# Designing a nanobody against a double-stranded RNA-binding domain

The target is the DRBM domain of interferon-inducible double-stranded RNA-dependent protein kinase activator A homolog B, from Xenopus laevis.

Target sequence: TPIQLLHEFGTKTGNHPVYTLEKAEGQAHNPSFTFRLVIGDITSLGEGPSKKTPKQKAAEFALNILRG

Starting nanobody, numbered sequentially: QVQLVESGGGLVQAGGSLRLSCAASGRTISNYVVGWYRQAPGKQRELVAAINSENVTAYGDFVKGRFTISRGNAKNTVYLQMNSLSVEDTAVYYCAAVDEKYLDYYRLGEKGWKYWGQGTQVTVSS

The predicted pose of the binder on its target:
């Protein structure tokens, strides 16, 4: 998974990912969760209707930006 | 073929705002990753912001919430709204793009971007 791969990248580079639930908002039938990921000099933000998807989206994009 | 043209740069006083535009032609870039880099004299080029097709965003740590990247897919354009500018933000700002389908988890360093614009100068005076 992107989260696991980013963890492995962090172990190799010494820059460990830190995830924070930034926002939980929206209406009860259409919630929105925003996760903030910080790794090295990069902050990534993912948003989605569940807690898992934004976290995975943020990790995947951070991996795309970082070199393995 | 994609061509990227940056606009919106200029001279602004510290504390001010600018909005940069990266207009694309040749192909629709709605499924591309688009990013902004900057380079000040004597410094290395550094990531400012990036956005993917799902509107997942990323920012360099120096941004500290002052800048926002967004898409205007109807205009085939990506924007960088820059607020609370300081002298340290003075640089040439470059837009870059790559079709998201060619990414894998390990490839988006500076060499992974396929298309680059010519750059637009942002100068912040005190």
């Amino acid at each position: 998974t992107p989260i696991q791969l980013l963890h492995e990248f962090g172990t190799k580079t010494g820059n460990h990912p830190v995830y924070t639930l930034e926002k939980a908002e929206g209406q009860a039938h259409n919630p929105s969760f925003t996760f903030r990921l910080v790794i090295g000099d990069i902050t990534s933000l993912g948003e989605g209707p569940s807690k898992k998807t934004p976290k995975q989206k943020a990790a995947e994009f951070a991996l795309n930006i970082l070199r393995g | 073929q994609v061509q990227l043209v940056e606009s919106g740069g200029g001279l602004v006083q510290a504390g001010g705002s600018l909005r940069l535009s990266c207009a694309a032609s040749g192909r629709t870039i709605s499924n591309y990753v688009v990013g902004w880099y900057r380079q000040a004299p004597g410094k290395q080029r550094e990531l400012v912001a990036a956005i993917n097709s799902e509107n997942v965003t990323a920012y360099g740590d120096f941004v500290k919430g002052r800048f926002t990247i967004s898409r205007g897919n109807a205009k085939n354009t990506v924007y960088l709204q820059m607020n609370s500018l300081s002298v340290e933000d003075t640089a040439v700002y470059y837009c870059a793009a790559v079709d998201e389908k060619y990414l894998d988890y390990y490839r988006l360093g500076e060499k992974g971007w396929k298309y680059w614009g010519q750059g637009t100068q942002v100068t912040v005076s005190s």

All structures and binding outcomes here are computed predictions, not laboratory measurements.

## The binder's CDR2 and CDR3

Problem: What does Val56→Asp/Tyr106→Phe, in CDR2 and CDR3, do to the starting design?

Solution: The variant ranks worse. In the parent, Val56 rests against target Lys57 and Phe61, while Tyr106 grazes target Leu5. The variant cannot be placed reliably. A charge beside the target's aromatic ring may be costly, but either substitution could be responsible.

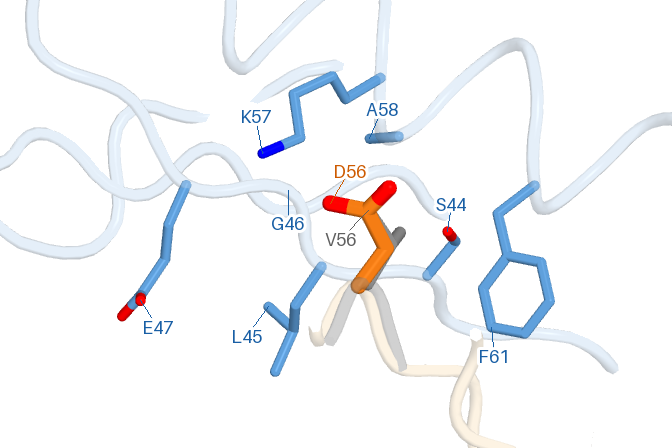
Val56→Asp near target Lys57 and Phe61, with the old side chain gray, the new one orange and target residues blue. These views use one predicted model apiece and draw its polar contacts as dashes; the discussion ignores those that don't recur across predictions.

Problem: How does Glu110→Leu in CDR3 compare with the parent?

Solution: It ranks about the same, so the parent stays. Glu110 only brushes target Arg67 and leucine finds no lasting contact, suggesting that this charge contributes little.

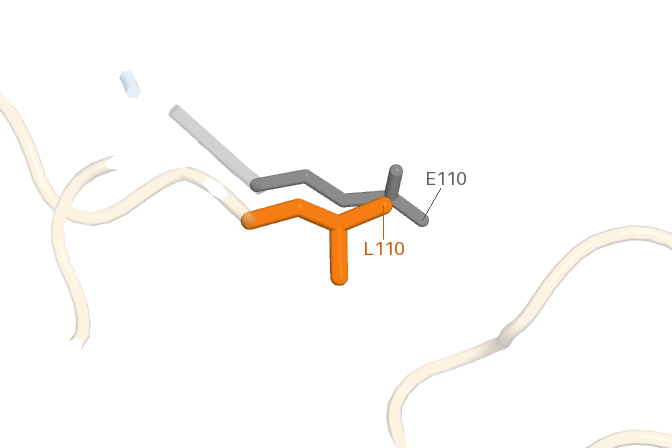
Glu110→Leu, with no target residue near enough to draw.

Problem: What follows from Ala50→Met/Tyr105→Lys, in CDR2 and CDR3?

Solution: The modelled interaction gets weaker. Ala50 sits against target Phe61, and Tyr105 covers target Pro2, Leu5, Glu60 and Leu63. Methionine may crowd the ring, or lysine may suit that largely nonpolar patch poorly, but the variant's position is too uncertain to tell.

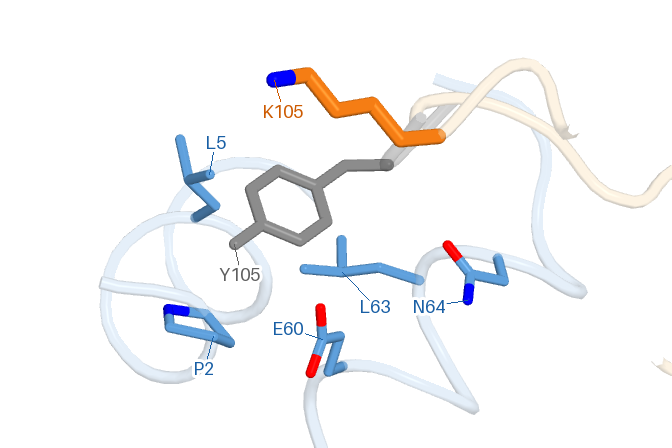
Tyr105→Lys overlaid on the parent's pose, with target Pro2, Leu5, Glu60 and Leu63.

Problem: What happens when Tyr106→Gly removes a CDR3 side chain?

Solution: This variant ranks better and becomes the parent. A glancing contact with target Leu5 gives way to light contacts with target Leu63, Asn64 and Arg67. Glycine's flexibility may let the loop settle along that helix.

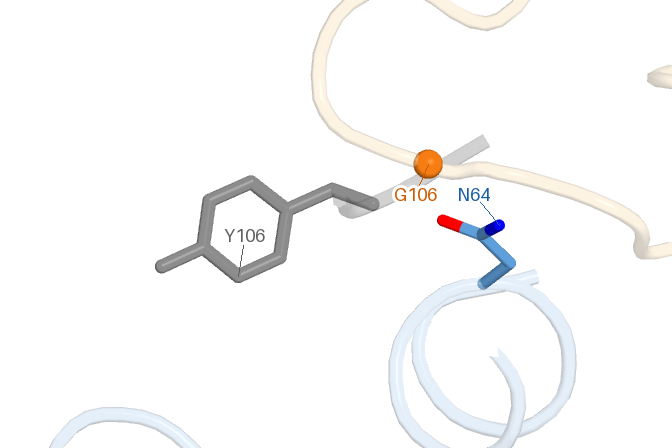
Tyr106→Gly beside target Asn64, with the earlier binder overlaid on the variant's pose.

Problem: How does Val56→Thr/Tyr105→Gly, in CDR2 and CDR3, fare?

Solution: The modelled interaction gets stronger, and both substitutions carry forward. Threonine, shaped much like valine, keeps the contacts with target Lys57 and Phe61. Tyr105 has already left its original patch in this parent, and its backbone hydrogen bond to target Arg67 fades to a light touch with glycine. Binder Leu108 now reaches target Phe61, which may explain the gain, though neither substitution is tested alone.

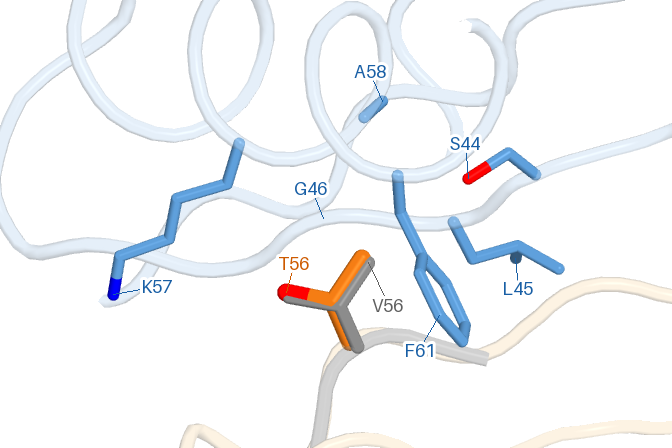
Val56→Thr beside target Lys57 and Phe61.

## Along the target's helix and strand

Problem: What is the effect of Val33→Glu in CDR1?

Solution: The variant ranks far worse. Both side chains lie against target Phe61, so the likely cause is chemical: a carboxylate gives up water there and gains no compensating charge.

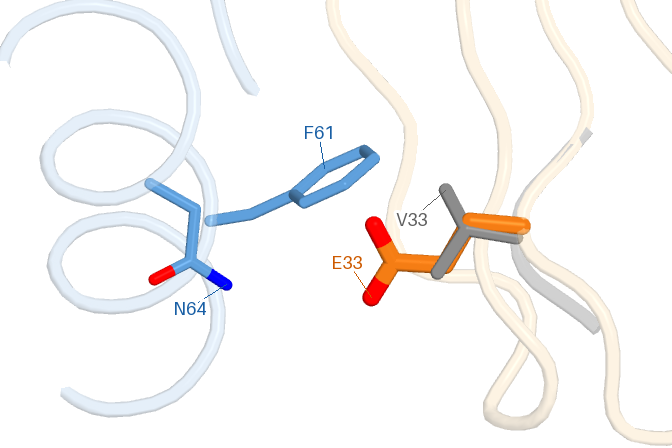
Val33→Glu with target Phe61 and Asn64.

Problem: Does Leu103→Ile in CDR3 alter the modelled interaction?

Solution: It is essentially unchanged, and the parent is kept. Leucine only skims target Asn64 and isoleucine holds no steady contact, so side-chain branching seems unimportant here.

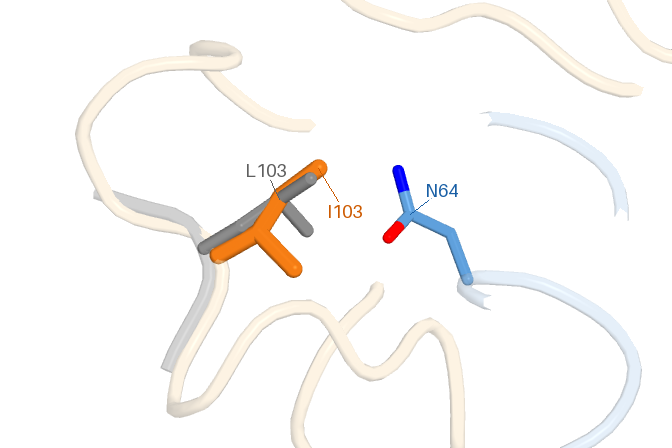
Leu103→Ile near target Asn64.

Problem: Where does Thr57→Tyr/Tyr59→Ser in CDR2 rank?

Solution: It ranks far worse than the parent. Backbone hydrogen bonds to the target strand at Thr43, Ser44 and Leu45 persist, and Tyr57 replaces Tyr59 against target Leu45. Binder Gly106 gains a hydrogen bond to target Asn64, but binder Leu108 leaves target Phe61. The new contacts apparently cannot make up for the original packing.

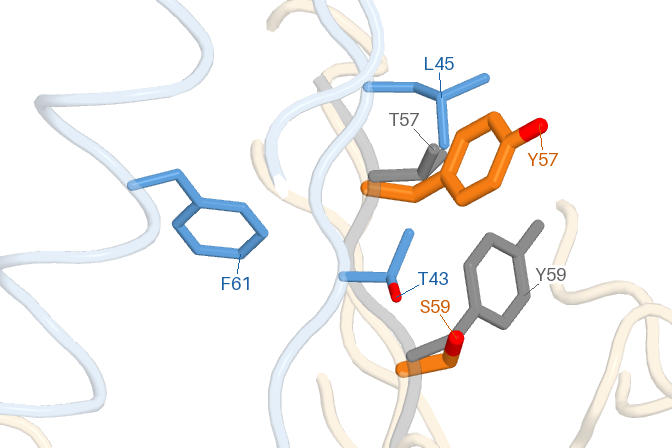
Thr57→Tyr/Tyr59→Ser with target Thr43, Leu45 and Phe61.

Problem: What does Thr56→Pro/Leu108→Ile, in CDR2 and CDR3, do?

Solution: The modelled interaction becomes much weaker, and no dependable pose emerges. In the parent, Thr56 meets target Lys57 and Phe61, while Leu108 nestles among target Phe61, Asn64 and Ile65 and bonds to the Asn64 backbone. Proline could distort the strand pairing next door, or isoleucine's branching could spoil the fit on the helix.

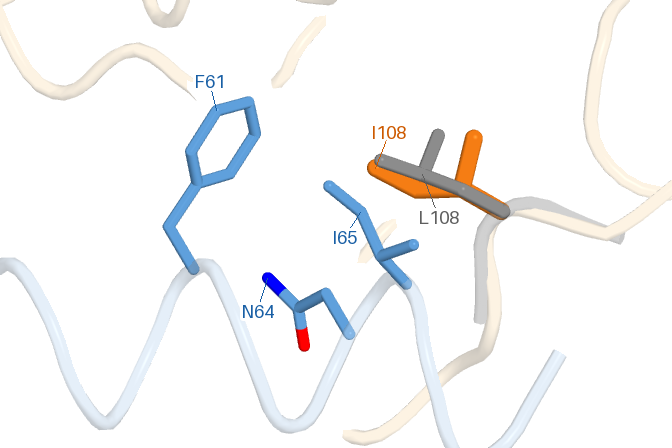
Leu108→Ile with target Phe61, Asn64 and Ile65.

Problem: How does the design respond to Val33→Thr/Asp104→Glu, in CDR1 and CDR3?

Solution: It ranks better, making this variant the parent. Thr33 keeps valine's contact with target Phe61 and, unlike glutamate, is small and neutral. Neither acid at binder position 104 touches the target consistently. The contacts do not explain the gain or assign it to either substitution.

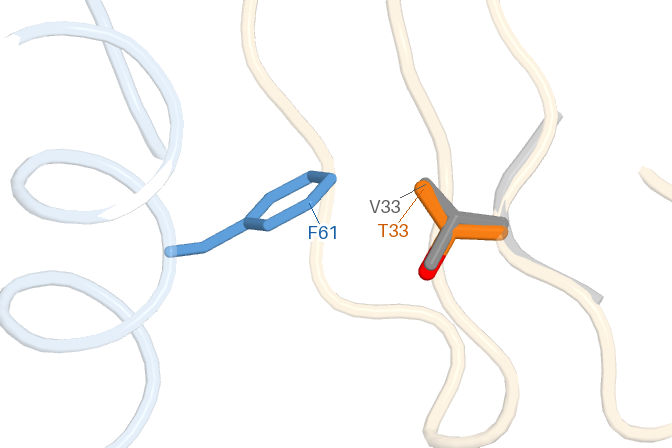
Val33→Thr beside target Phe61.

Problem: What comes of shortening two CDR2 side chains with Asn52→Gly/Thr57→Ser?

Solution: A much weaker modelled interaction results. Ser57 preserves the backbone bonds to the target strand, but Gly52 scarcely reaches target Phe61, which Asn52 helps cover. That loss may outweigh new backbone hydrogen bonds from binder Glu54 and Asn55 to target Lys57 and Glu47, respectively, although serine may share the blame.

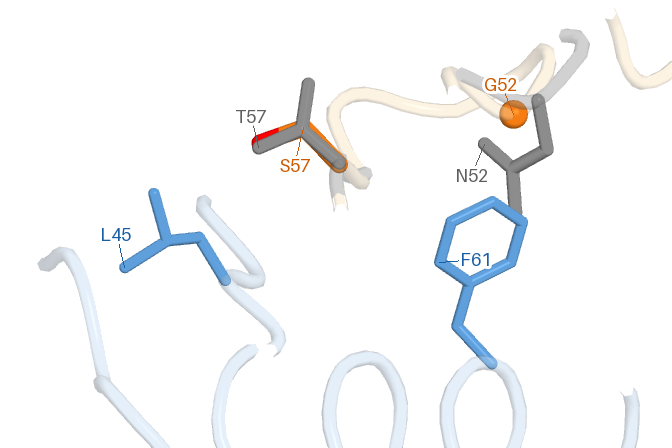
Asn52→Gly/Thr57→Ser with target Leu45 and Phe61.

## CDR2 and the later part of CDR3

Problem: What about the pairing Thr57→Ser/Gly109→Gln?

Solution: This variant ranks worse. Ser57 again holds the strand. Gln109 leans on target Gly68, which glycine only grazes, and bonds to the backbone of target Ile65. Binder Gly105 also gains a bond to target Arg67. However, binder Tyr59 and Arg107 lose their packing against target Leu45 and Arg67, respectively, which may cost more than the new bonds return.

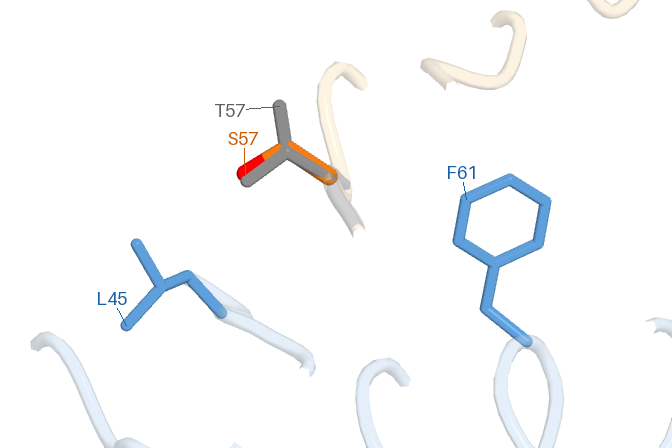
Thr57→Ser near target Leu45 and Phe61.

Problem: Which way does Thr56→Ile/Thr57→Asn in CDR2 move the modelled interaction?

Solution: It gets much weaker. Ile56 keeps threonine's contacts and adds target Gly46, and Asn57 retains the backbone bonds. Yet binder Tyr59 again comes off target Leu45. Extra bulk at 56 or the loss of threonine's strand-favoring shape at 57 may shift CDR2.

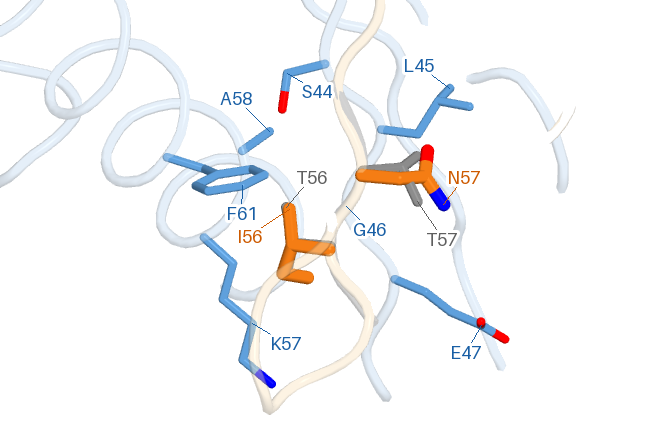
Thr56→Ile/Thr57→Asn with target Leu45, Gly46, Lys57 and Phe61.

Problem: How does Ala58→Ser/Arg107→Ser, in CDR2 and CDR3, compare?

Solution: The variant ranks far worse, with no trustworthy placement on the target. In the parent, Ala58 tucks against target Ser44 and Phe61. Arg107 lies along target Arg67 and Gly68, bonding to the Arg67 backbone despite their like charges. Burying a hydroxyl at 58 or losing arginine's reach could each hurt.

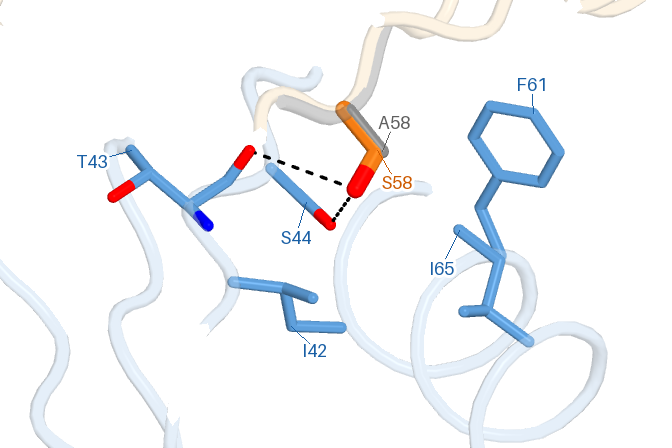
Ala58→Ser with target Ser44, Phe61 and Ile65.

Problem: What does Trp113→Tyr, late in CDR3, bring?

Solution: The modelled interaction strengthens, and the substitution is kept. Neither ring makes lasting contact with the target. Elsewhere, the backbone of binder Gly106 gains a hydrogen bond to target Asn64, while binder Arg107 loses its packing against target Arg67. The smaller ring probably acts indirectly, through the loop's shape.

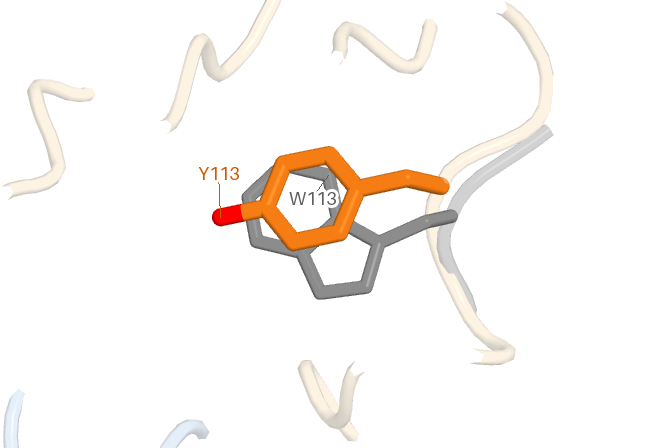
Trp113→Tyr, with no target residue within drawing range.

Problem: What is the result of Thr56→Tyr in CDR2?

Solution: It ranks far worse. Tyrosine spreads over target Gly46, Pro54, Lys57 and Ala58 and bonds to the backbone of target Glu47. Binder Glu54 even trades its closeness to target Glu60 for a salt bridge with target Lys57. But position 56 abandons target Phe61, and binder Tyr59 leaves target Leu45, suggesting that the large ring displaces more valuable packing.

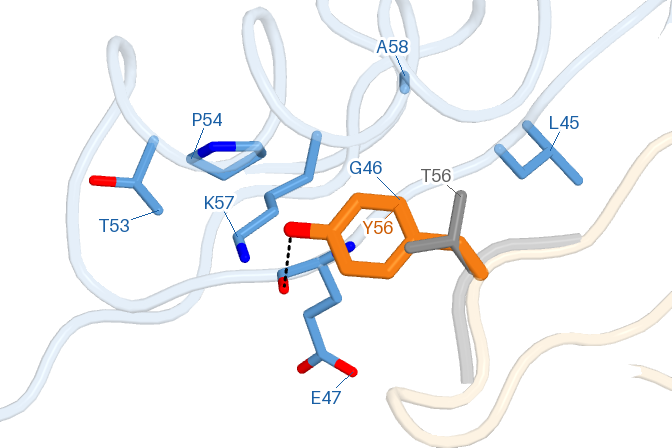
Thr56→Tyr with target Gly46, Glu47, Pro54, Lys57 and Ala58.

## The whole interface

The best design ranks far better than the start and has a confidently predicted interface. It carries Val33→Thr/Val56→Thr/Asp104→Glu/Tyr105→Gly/Tyr106→Gly/Trp113→Tyr.

Final sequence: QVQLVESGGGLVQAGGSLRLSCAASGRTISNYTVGWYRQAPGKQRELVAAINSENTTAYGDFVKGRFTISRGNAKNTVYLQMNSLSVEDTAVYYCAAVDEKYLEGGRLGEKGYKYWGQGTQVTVSS

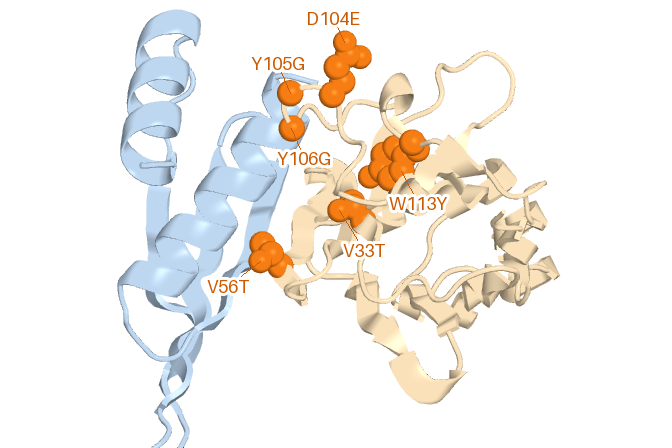
The final complex, with the target pale blue, the binder pale orange and side chains that differ from the start as orange spheres.

The predictions favor a binder that surrounds target Phe61 with compact, uncharged side chains: Thr33, Ala50, Asn52, Thr56 and Ala58. Binder Leu108 completes this cluster and, with framework Leu47, gives nonpolar cover to target Ile65.

They also favor backbone pairing of binder Thr57, Tyr59 and Asp61 with target Leu45, Thr43 and Asp41, respectively, with the tyrosine ring resting on that leucine. Threonine looks safest at 57, since every variant replacing it ranks worse, though each has a second substitution. In CDR3, the preferred combination is glycine at 105 and 106 and tyrosine at 113, with Gly106 and Leu108 bonding to target Asn64, and Arg107 reaching the backbone of target Arg67.

The predictions disfavor a negative charge at binder position 33 and a large ring at 56. Paired substitutions also argue, less firmly, against aspartate or proline at 56 and glycine at 52. Extra hydrogen bonds or a salt bridge do not appear to repay lost packing on target Phe61 and Leu45.